Mutating a nanobody against a GNAT family acetyltransferase

The target was a GNAT family acetyltransferase from Lachnospiraceae, possibly a single domain of the protein, and the binder was a nanobody (VHH).

Target sequence: MIDRHSLLALNFYKKSPFTGSDGNMRYRVEKIEFPIPDTEDEKEVKLQATIWPGPFAFAKTDEEKMTRQTADFSEEGLCALVDWLNEKQPEF

Starting nanobody: QVQLVESGGGLVQPGGSLRLSCVASGFTSRPKYMNWFRQAPGKEREFVAGVFWDDGETYYADSVKGRFTVSRDDAKNTVYLQMNSLKPEDTGVYYCKRVSDSYDDELWGQGTQVTVSS

The two are predicted to dock like this:
């Protein structure tokens, strides 16, 4: 079971992804940005969780083994990703 | 061989202070950041505090802000956790975690026990 307190404060993700594991499930939580359509230079910022089976790190694991979920860049979004991680963990 | 070793734990009364150290050895590169986590019996490991190695920026869990201070000594490859105004809920095993840019270097120490009780 992953607890919201197992992840870092929201502001950490402005600067860096965070990786962890729960059993055979590995996960990475990170900021993603993409342009807002019909604007010159505005970008939307979201959180993304990526999960994959162990034992290898993110860089050593084939893309086809990865599953992703996005959420708003907010405390509520982080909590939603924690819920999603726990929902997926039994599949690993 | 690479290694992280935590030390400085012990038994202390409420309101007391402890200073933890985490010494990194055997690494050929600098970390991106180092974190402190703790785990109480029957609970999940929780984030406590951390520091980015480039600029020294620190960040804290809400439960420890104002009481704990992270610092680093780059020359000694050491991160410190100064814990003041300790409370019984701070009891647990404290771990350091080192993360590099590659994330293949993610490593945990073995932990040091902190017990806060009267």
């Amino acid at each position: 079971m992953i607890d919201r307190h197992s992840l870092l404060a929201l502001n950490f993700y402005k600067k860096s992804p965070f990786t962890g594991s729960d059993g055979n499930m590995r996960y990475r939580v990170e900021k993603i940005e993409f342009p807002i359509p019909d604007t010159e230079d505005e970008k939307e910022v979201k959180l993304q969780a990526t999960i994959w089976p162990g034992p290898f790190a993110f860089a050593k694991t084939d893309e086809e083994k990865m599953t992703r979920q996005t959420a708003d860049f907010s405390e509520e979004g982080l909590c939603a990703l924690v819920d999603w991680l726990n929902e997926k963990q039994p599949e690993f | 061989q690479v290694q992280l070793v935590e030390s400085g734990g012990g038994l202390v009364q409420p309101g007391g202070s402890l200073r933890l150290s985490c010494v990194a050895s055997g690494f050929t590169s600098r970390p991106k950041y180092m974190n402190w986590f703790r785990q109480a019996p029957g609970k999940e490991r929780e984030f406590v505090a951390g520091v980015f190695w480039d600029d020294g920026e620190t960040y804290y869990a809400d439960s420890v802000k104002g009481r704990f201070t992270v610092s680093r000594d780059d020359a000694k490859n050491t991160v410190y956790l100064q814990m003041n105004s300790l409370k019984p809920e701070d009891t647990g095993v404290y771990y350091c975690k080192r993360v590099s840019d590659s994330y293949d270097d993610e490593l945990w120490g073995q932990g040091t026990q902190v017990t806060v009780s009267s």

Residues are numbered sequentially along each chain, not by an antibody scheme. All structures and effects on binding described here came from computation rather than experiment.

The site lay mainly near the target's N-terminus, where hydrophobic L8, F12 and F18 sat alongside positively charged K15. The nanobody's framework met target D3, H5, S6, L8 and F18. Its Y33, F52 and Y59 gathered around target F12, its D55 and E57 formed salt bridges with target K15, and its K97 hydrogen-bonded to the backbone of target T19. Each step mutated the best design so far, called the baseline, and was compared with it.

1. Y33L in CDR1 and F52R in CDR2 together made the nanobody less likely to bind, by the model. Both original rings had rested against target F12, with F52 also reaching target K15 and S16. The variant could not be placed reliably. Lost aromatic packing or a positive charge near K15 may have been responsible, but the two mutations were not separated.

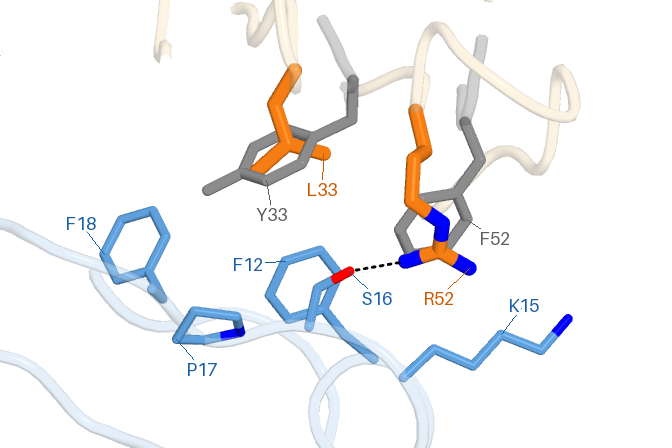
Y33L and F52R near target F12, K15 and S16, with old side chains gray, new ones orange and target residues blue. These views use one predicted model apiece and draw its polar contacts as dashes; the text counts only contacts that most of the models share.

2. E57D, in CDR2, left the modelled likelihood of binding about the same. Aspartate is one carbon shorter than glutamate but kept the salt bridge with target K15, suggesting some tolerance in reach. The baseline retained E57.

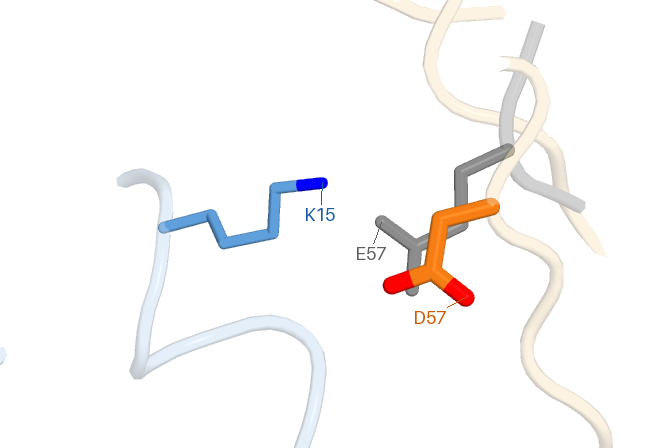
E57D beside target K15.

3. With Y103S in CDR3, predicted binding was essentially unchanged. The tyrosine had only grazed target A57, and serine made no lasting contact, so there seemed to be little to lose. The mutation was not kept.

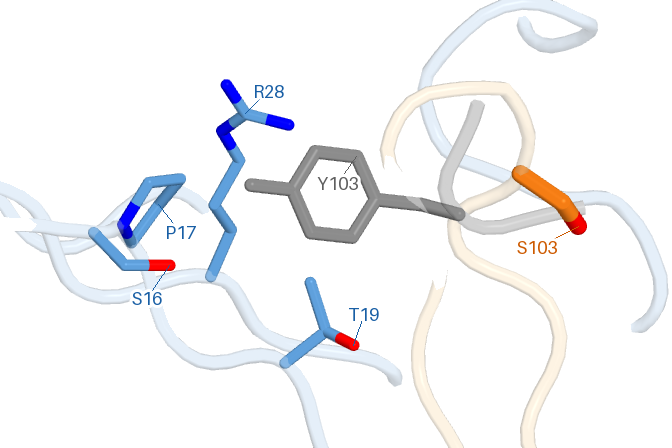
Y103S with target S16, P17, T19 and R28.

4. N35L, in CDR1, made binding more likely, according to the model. Asparagine had merely brushed target L8 and F18, whereas leucine packed against both. A nonpolar side chain of similar size probably suited this hydrophobic patch better than an amide did. Binder Y59 also gained a contact with target N11, and this design became the baseline.

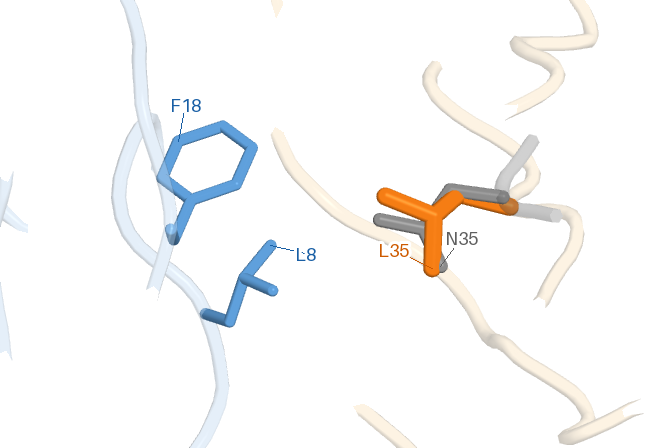
N35L beside target L8 and F18.

5. Y33M and L35W, both in CDR1, gave a design the model found far less likely to bind. Y33 had lain against target F12 and S16, and L35 against target L8 and F18. No dependable arrangement emerged for the variant. Tryptophan may have been too bulky, or methionine a poor substitute for a ring, and neither was kept.

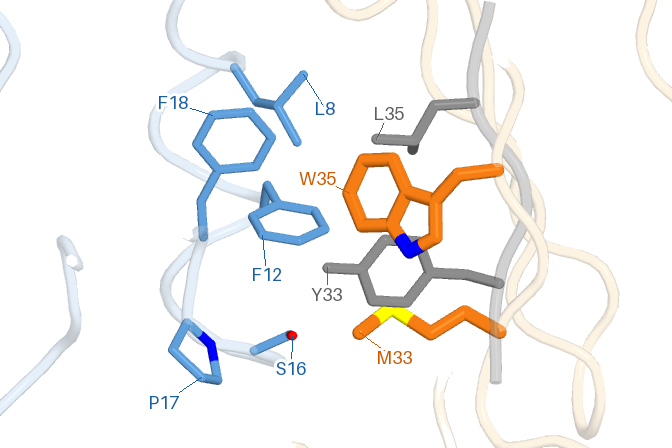
Y33M and L35W with target L8, F12, S16 and F18.

6. After F52L and E57R in CDR2, binding was predicted to be far less likely. The pair removed a ring that had covered target F12, K15 and S16 and reversed the charge of one partner of K15. Repulsion and poorer packing were both plausible causes, although the new contacts were too uncertain to read.

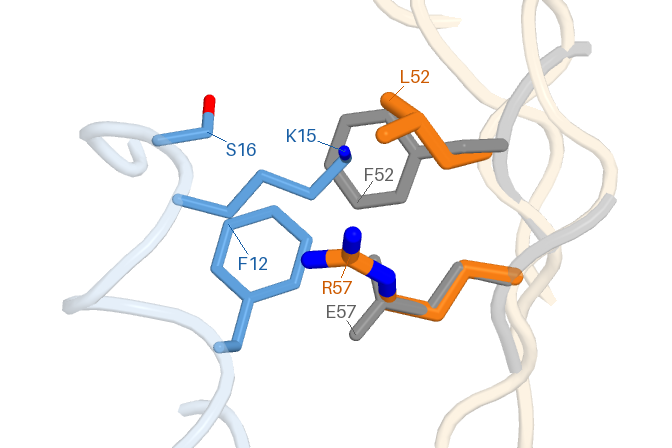
F52L and E57R, overlaid on the earlier design's pose, near target F12, K15 and S16.

7. Y103G, in CDR3, made no appreciable difference to the computed chance of binding. Neither tyrosine nor glycine touched the target steadily. Elsewhere, binder K32 gained a hydrogen bond to target S16, while the baseline's salt bridge between binder D104 and target R26 disappeared. These changes may have offset each other, and the baseline stood.

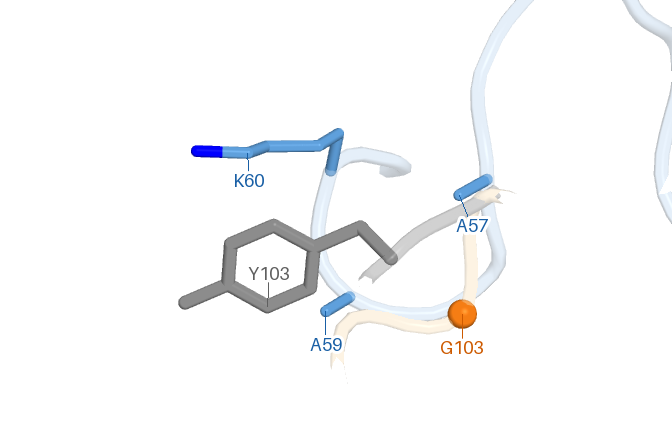
Y103G with target A57, A59 and K60.

8. On its own, F52T in CDR2 left the nanobody far less likely to bind in the model, with no well-defined position on the target. Small, branched threonine probably could not span target F12, K15 and S16 as phenylalanine had. Changing this one residue was thus enough for a large predicted loss.

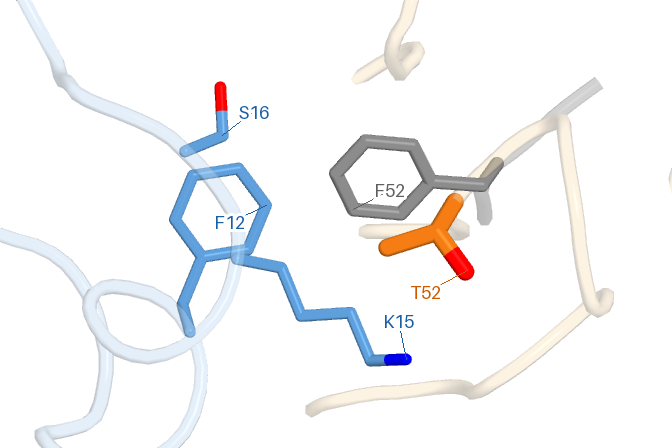
F52T beside target F12, K15 and S16.

9. Pairing F52Y with E57R in CDR2 lowered the predicted likelihood of binding sharply. Tyrosine preserved the ring that had met target F12, K15 and S16, adding only a hydroxyl, yet the complex was uncertain. As in step 6, arginine could not replace the salt bridge to K15. That made the charge reversal a suspect, without clearing the hydroxyl.

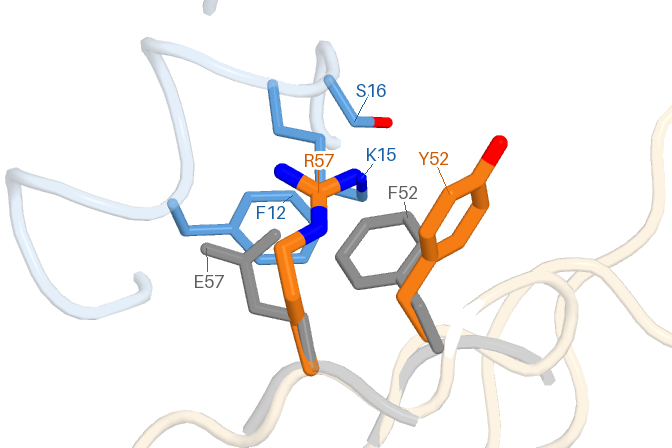
F52Y and E57R, overlaid on the earlier design's pose, with target F12, K15 and S16.

10. The CDR3 mutation Y103R was about as likely to bind as the baseline, by the model, and was set aside. Arginine, like tyrosine, found no stable partner. Binder K32 again gained a hydrogen bond to target S16, apparently to little benefit.

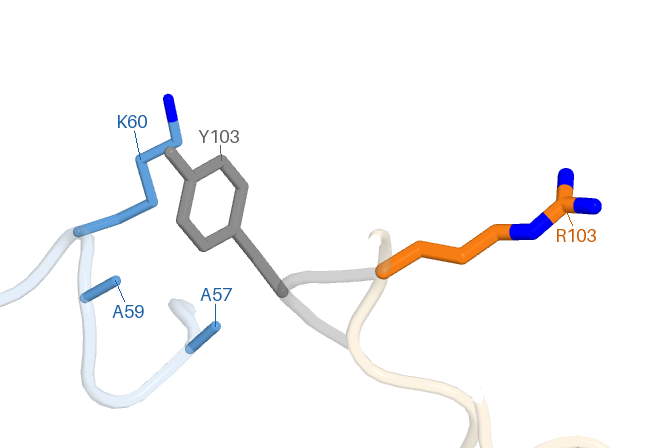
Y103R with target A57, A59 and K60.

11. For Y33W in CDR1, the model judged binding far less likely. Tyrosine had fitted against target F12 and S16, but the tryptophan variant had no trustworthy placement. Being aromatic was evidently insufficient, and the larger double ring may have crowded the site.

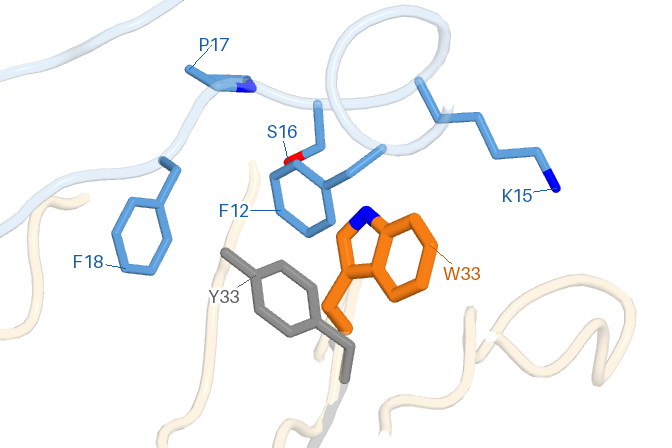
Y33W among target F12, K15, S16, P17 and F18.

12. D55P, in CDR2, made modelled binding far less likely. It removed a carboxylate paired with target K15 and left the binding geometry unresolved. Proline also restricts the backbone, so a distorted loop could have added to the cost of the lost salt bridge.

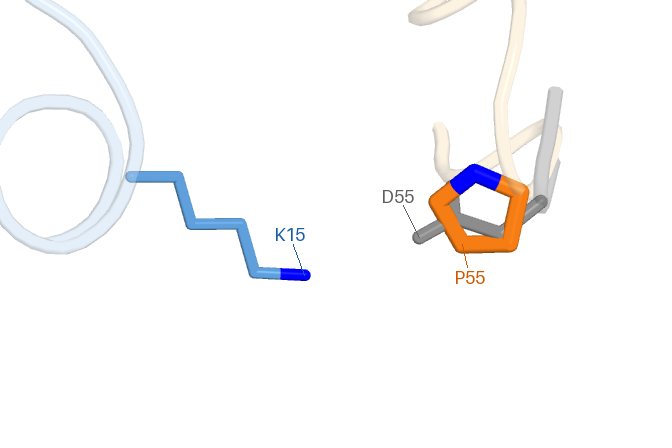
D55P beside target K15.

13. With D104A in CDR3, the design was less likely to bind, by the model. Aspartate had formed a salt bridge with target R26, and alanine held no steady contact. However, that bridge had vanished in step 7 without a net penalty, so its loss did not fully explain this result.

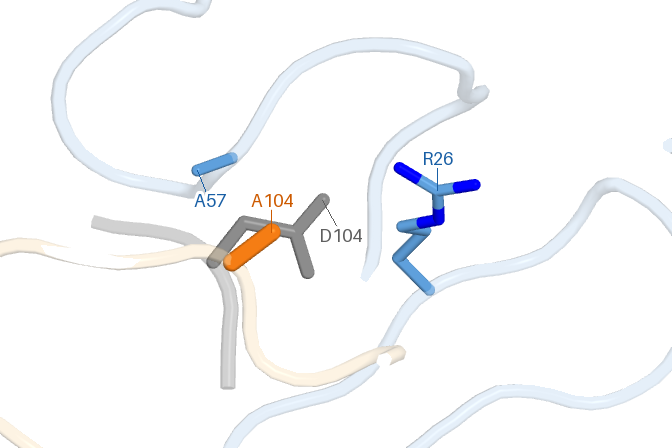
D104A with target R26 and A57.

14. Y59S, in CDR2, reduced the computed likelihood of binding. The tyrosine had stretched across target N11, F12 and K15. Serine was presumably too short to cover that surface, though its own contacts could not be established.

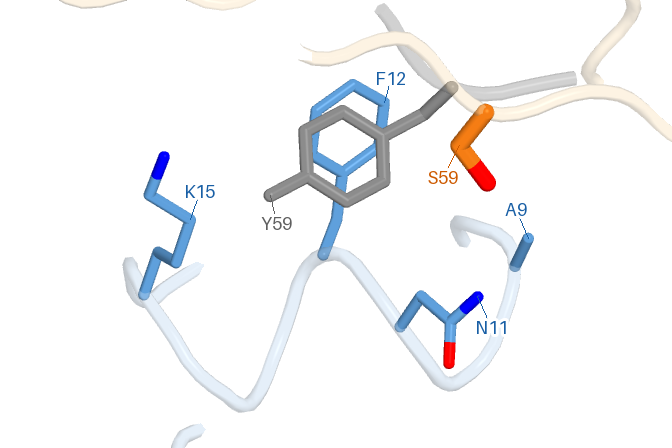
Y59S near target A9, N11, F12 and K15.

15. F52Q in CDR2 and Y103M in CDR3 yielded a nanobody predicted to be far less likely to bind, and no convincing complex. F52 had contacted target F12, K15 and S16, while Y103 had lacked a steady partner. Step 8 and the earlier tolerance at position 103 pointed to the lost F52 ring, but F52Q was not tested alone.

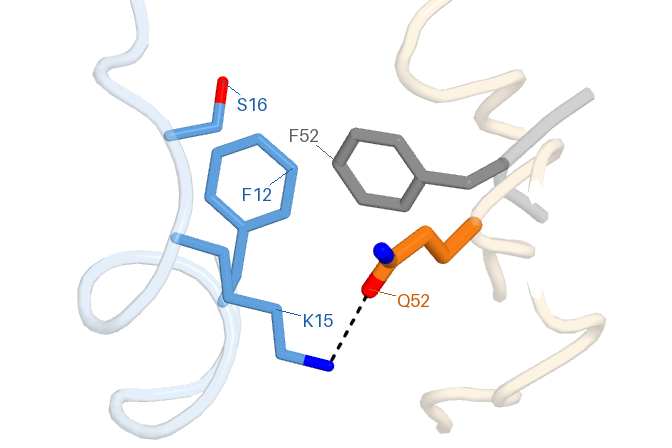
F52Q beside target F12, K15 and S16.

16. Y33F in CDR1 and K97Y in CDR3 made the nanobody far more likely to bind, by the model. F33 stayed against target F12 but no longer met target S16. Y97 kept the hydrogen bond to the backbone of target T19 and added packing against target F18, while the bridge from binder D104 to target R26 was lost. Fuller burial of the hydrophobic patch could explain the gain, though neither mutation could be credited alone. Both joined N35L in the baseline.

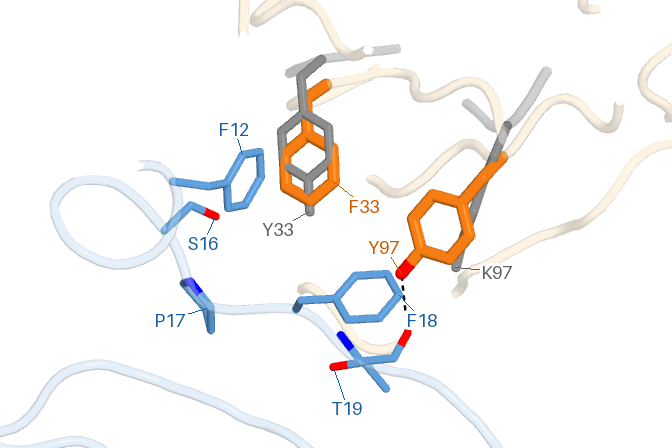
Y33F and K97Y with target F12, S16, F18 and T19.

17. Y103F, in CDR3, raised the predicted likelihood of binding. In this baseline Y103 rested on target P17, and phenylalanine did the same, while binder E106 gained a hydrogen bond to target T19. With the ring now against a nonpolar proline, shedding the hydroxyl may have helped the loop settle. The mutation was kept.

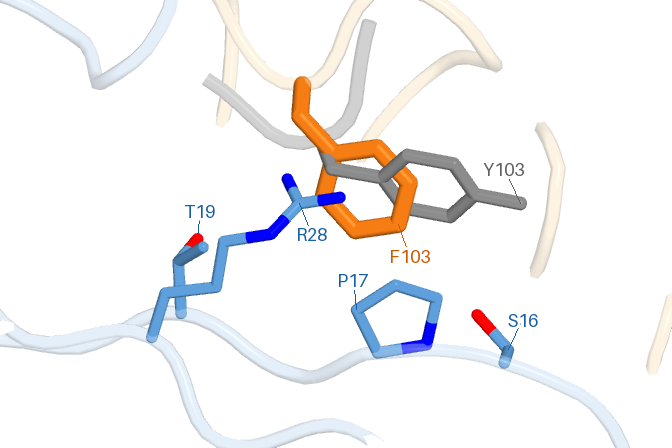
Y103F with target S16, P17, T19 and R28.

The best design carried Y33F, N35L, K97Y and Y103F. By the model it was far more likely to bind than the starting nanobody, and its interface was predicted with confidence.

Final nanobody: QVQLVESGGGLVQPGGSLRLSCVASGFTSRPKFMLWFRQAPGKEREFVAGVFWDDGETYYADSVKGRFTVSRDDAKNTVYLQMNSLKPEDTGVYYCYRVSDSFDDELWGQGTQVTVSS

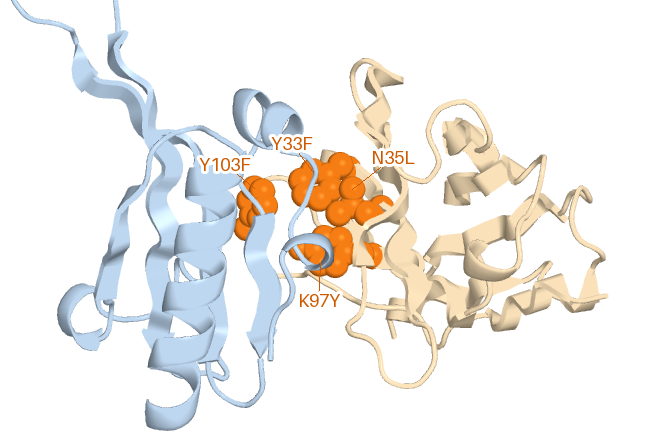
The whole final complex, with the target pale blue, the binder pale orange and side chains that differ from the start as orange spheres.

For this target, the predictions favored closely fitted hydrophobic cover: leucine at binder position 35 against target L8 and F18, and the rings of binder F33, F52 and Y59 around target F12. Alongside F33, they favored tyrosine at 97, which combined packing on target F18 with a hydrogen bond to target T19. Phenylalanine at 103 helped in a design where that position reached target P17.

Acidic side chains complemented this core, with binder D55 and either acid at 57 pairing with target K15, and binder E106 finally pairing with target R26. Framework F37 and E44 to F47 contacted the target at both start and finish but were never varied. The predictions argued against replacing F52, enlarging position 33 to tryptophan, shrinking Y59 or D104, and putting proline at 55. Tryptophan at 35 and arginine at 57 also looked unfavorable, although each was tried only with another mutation.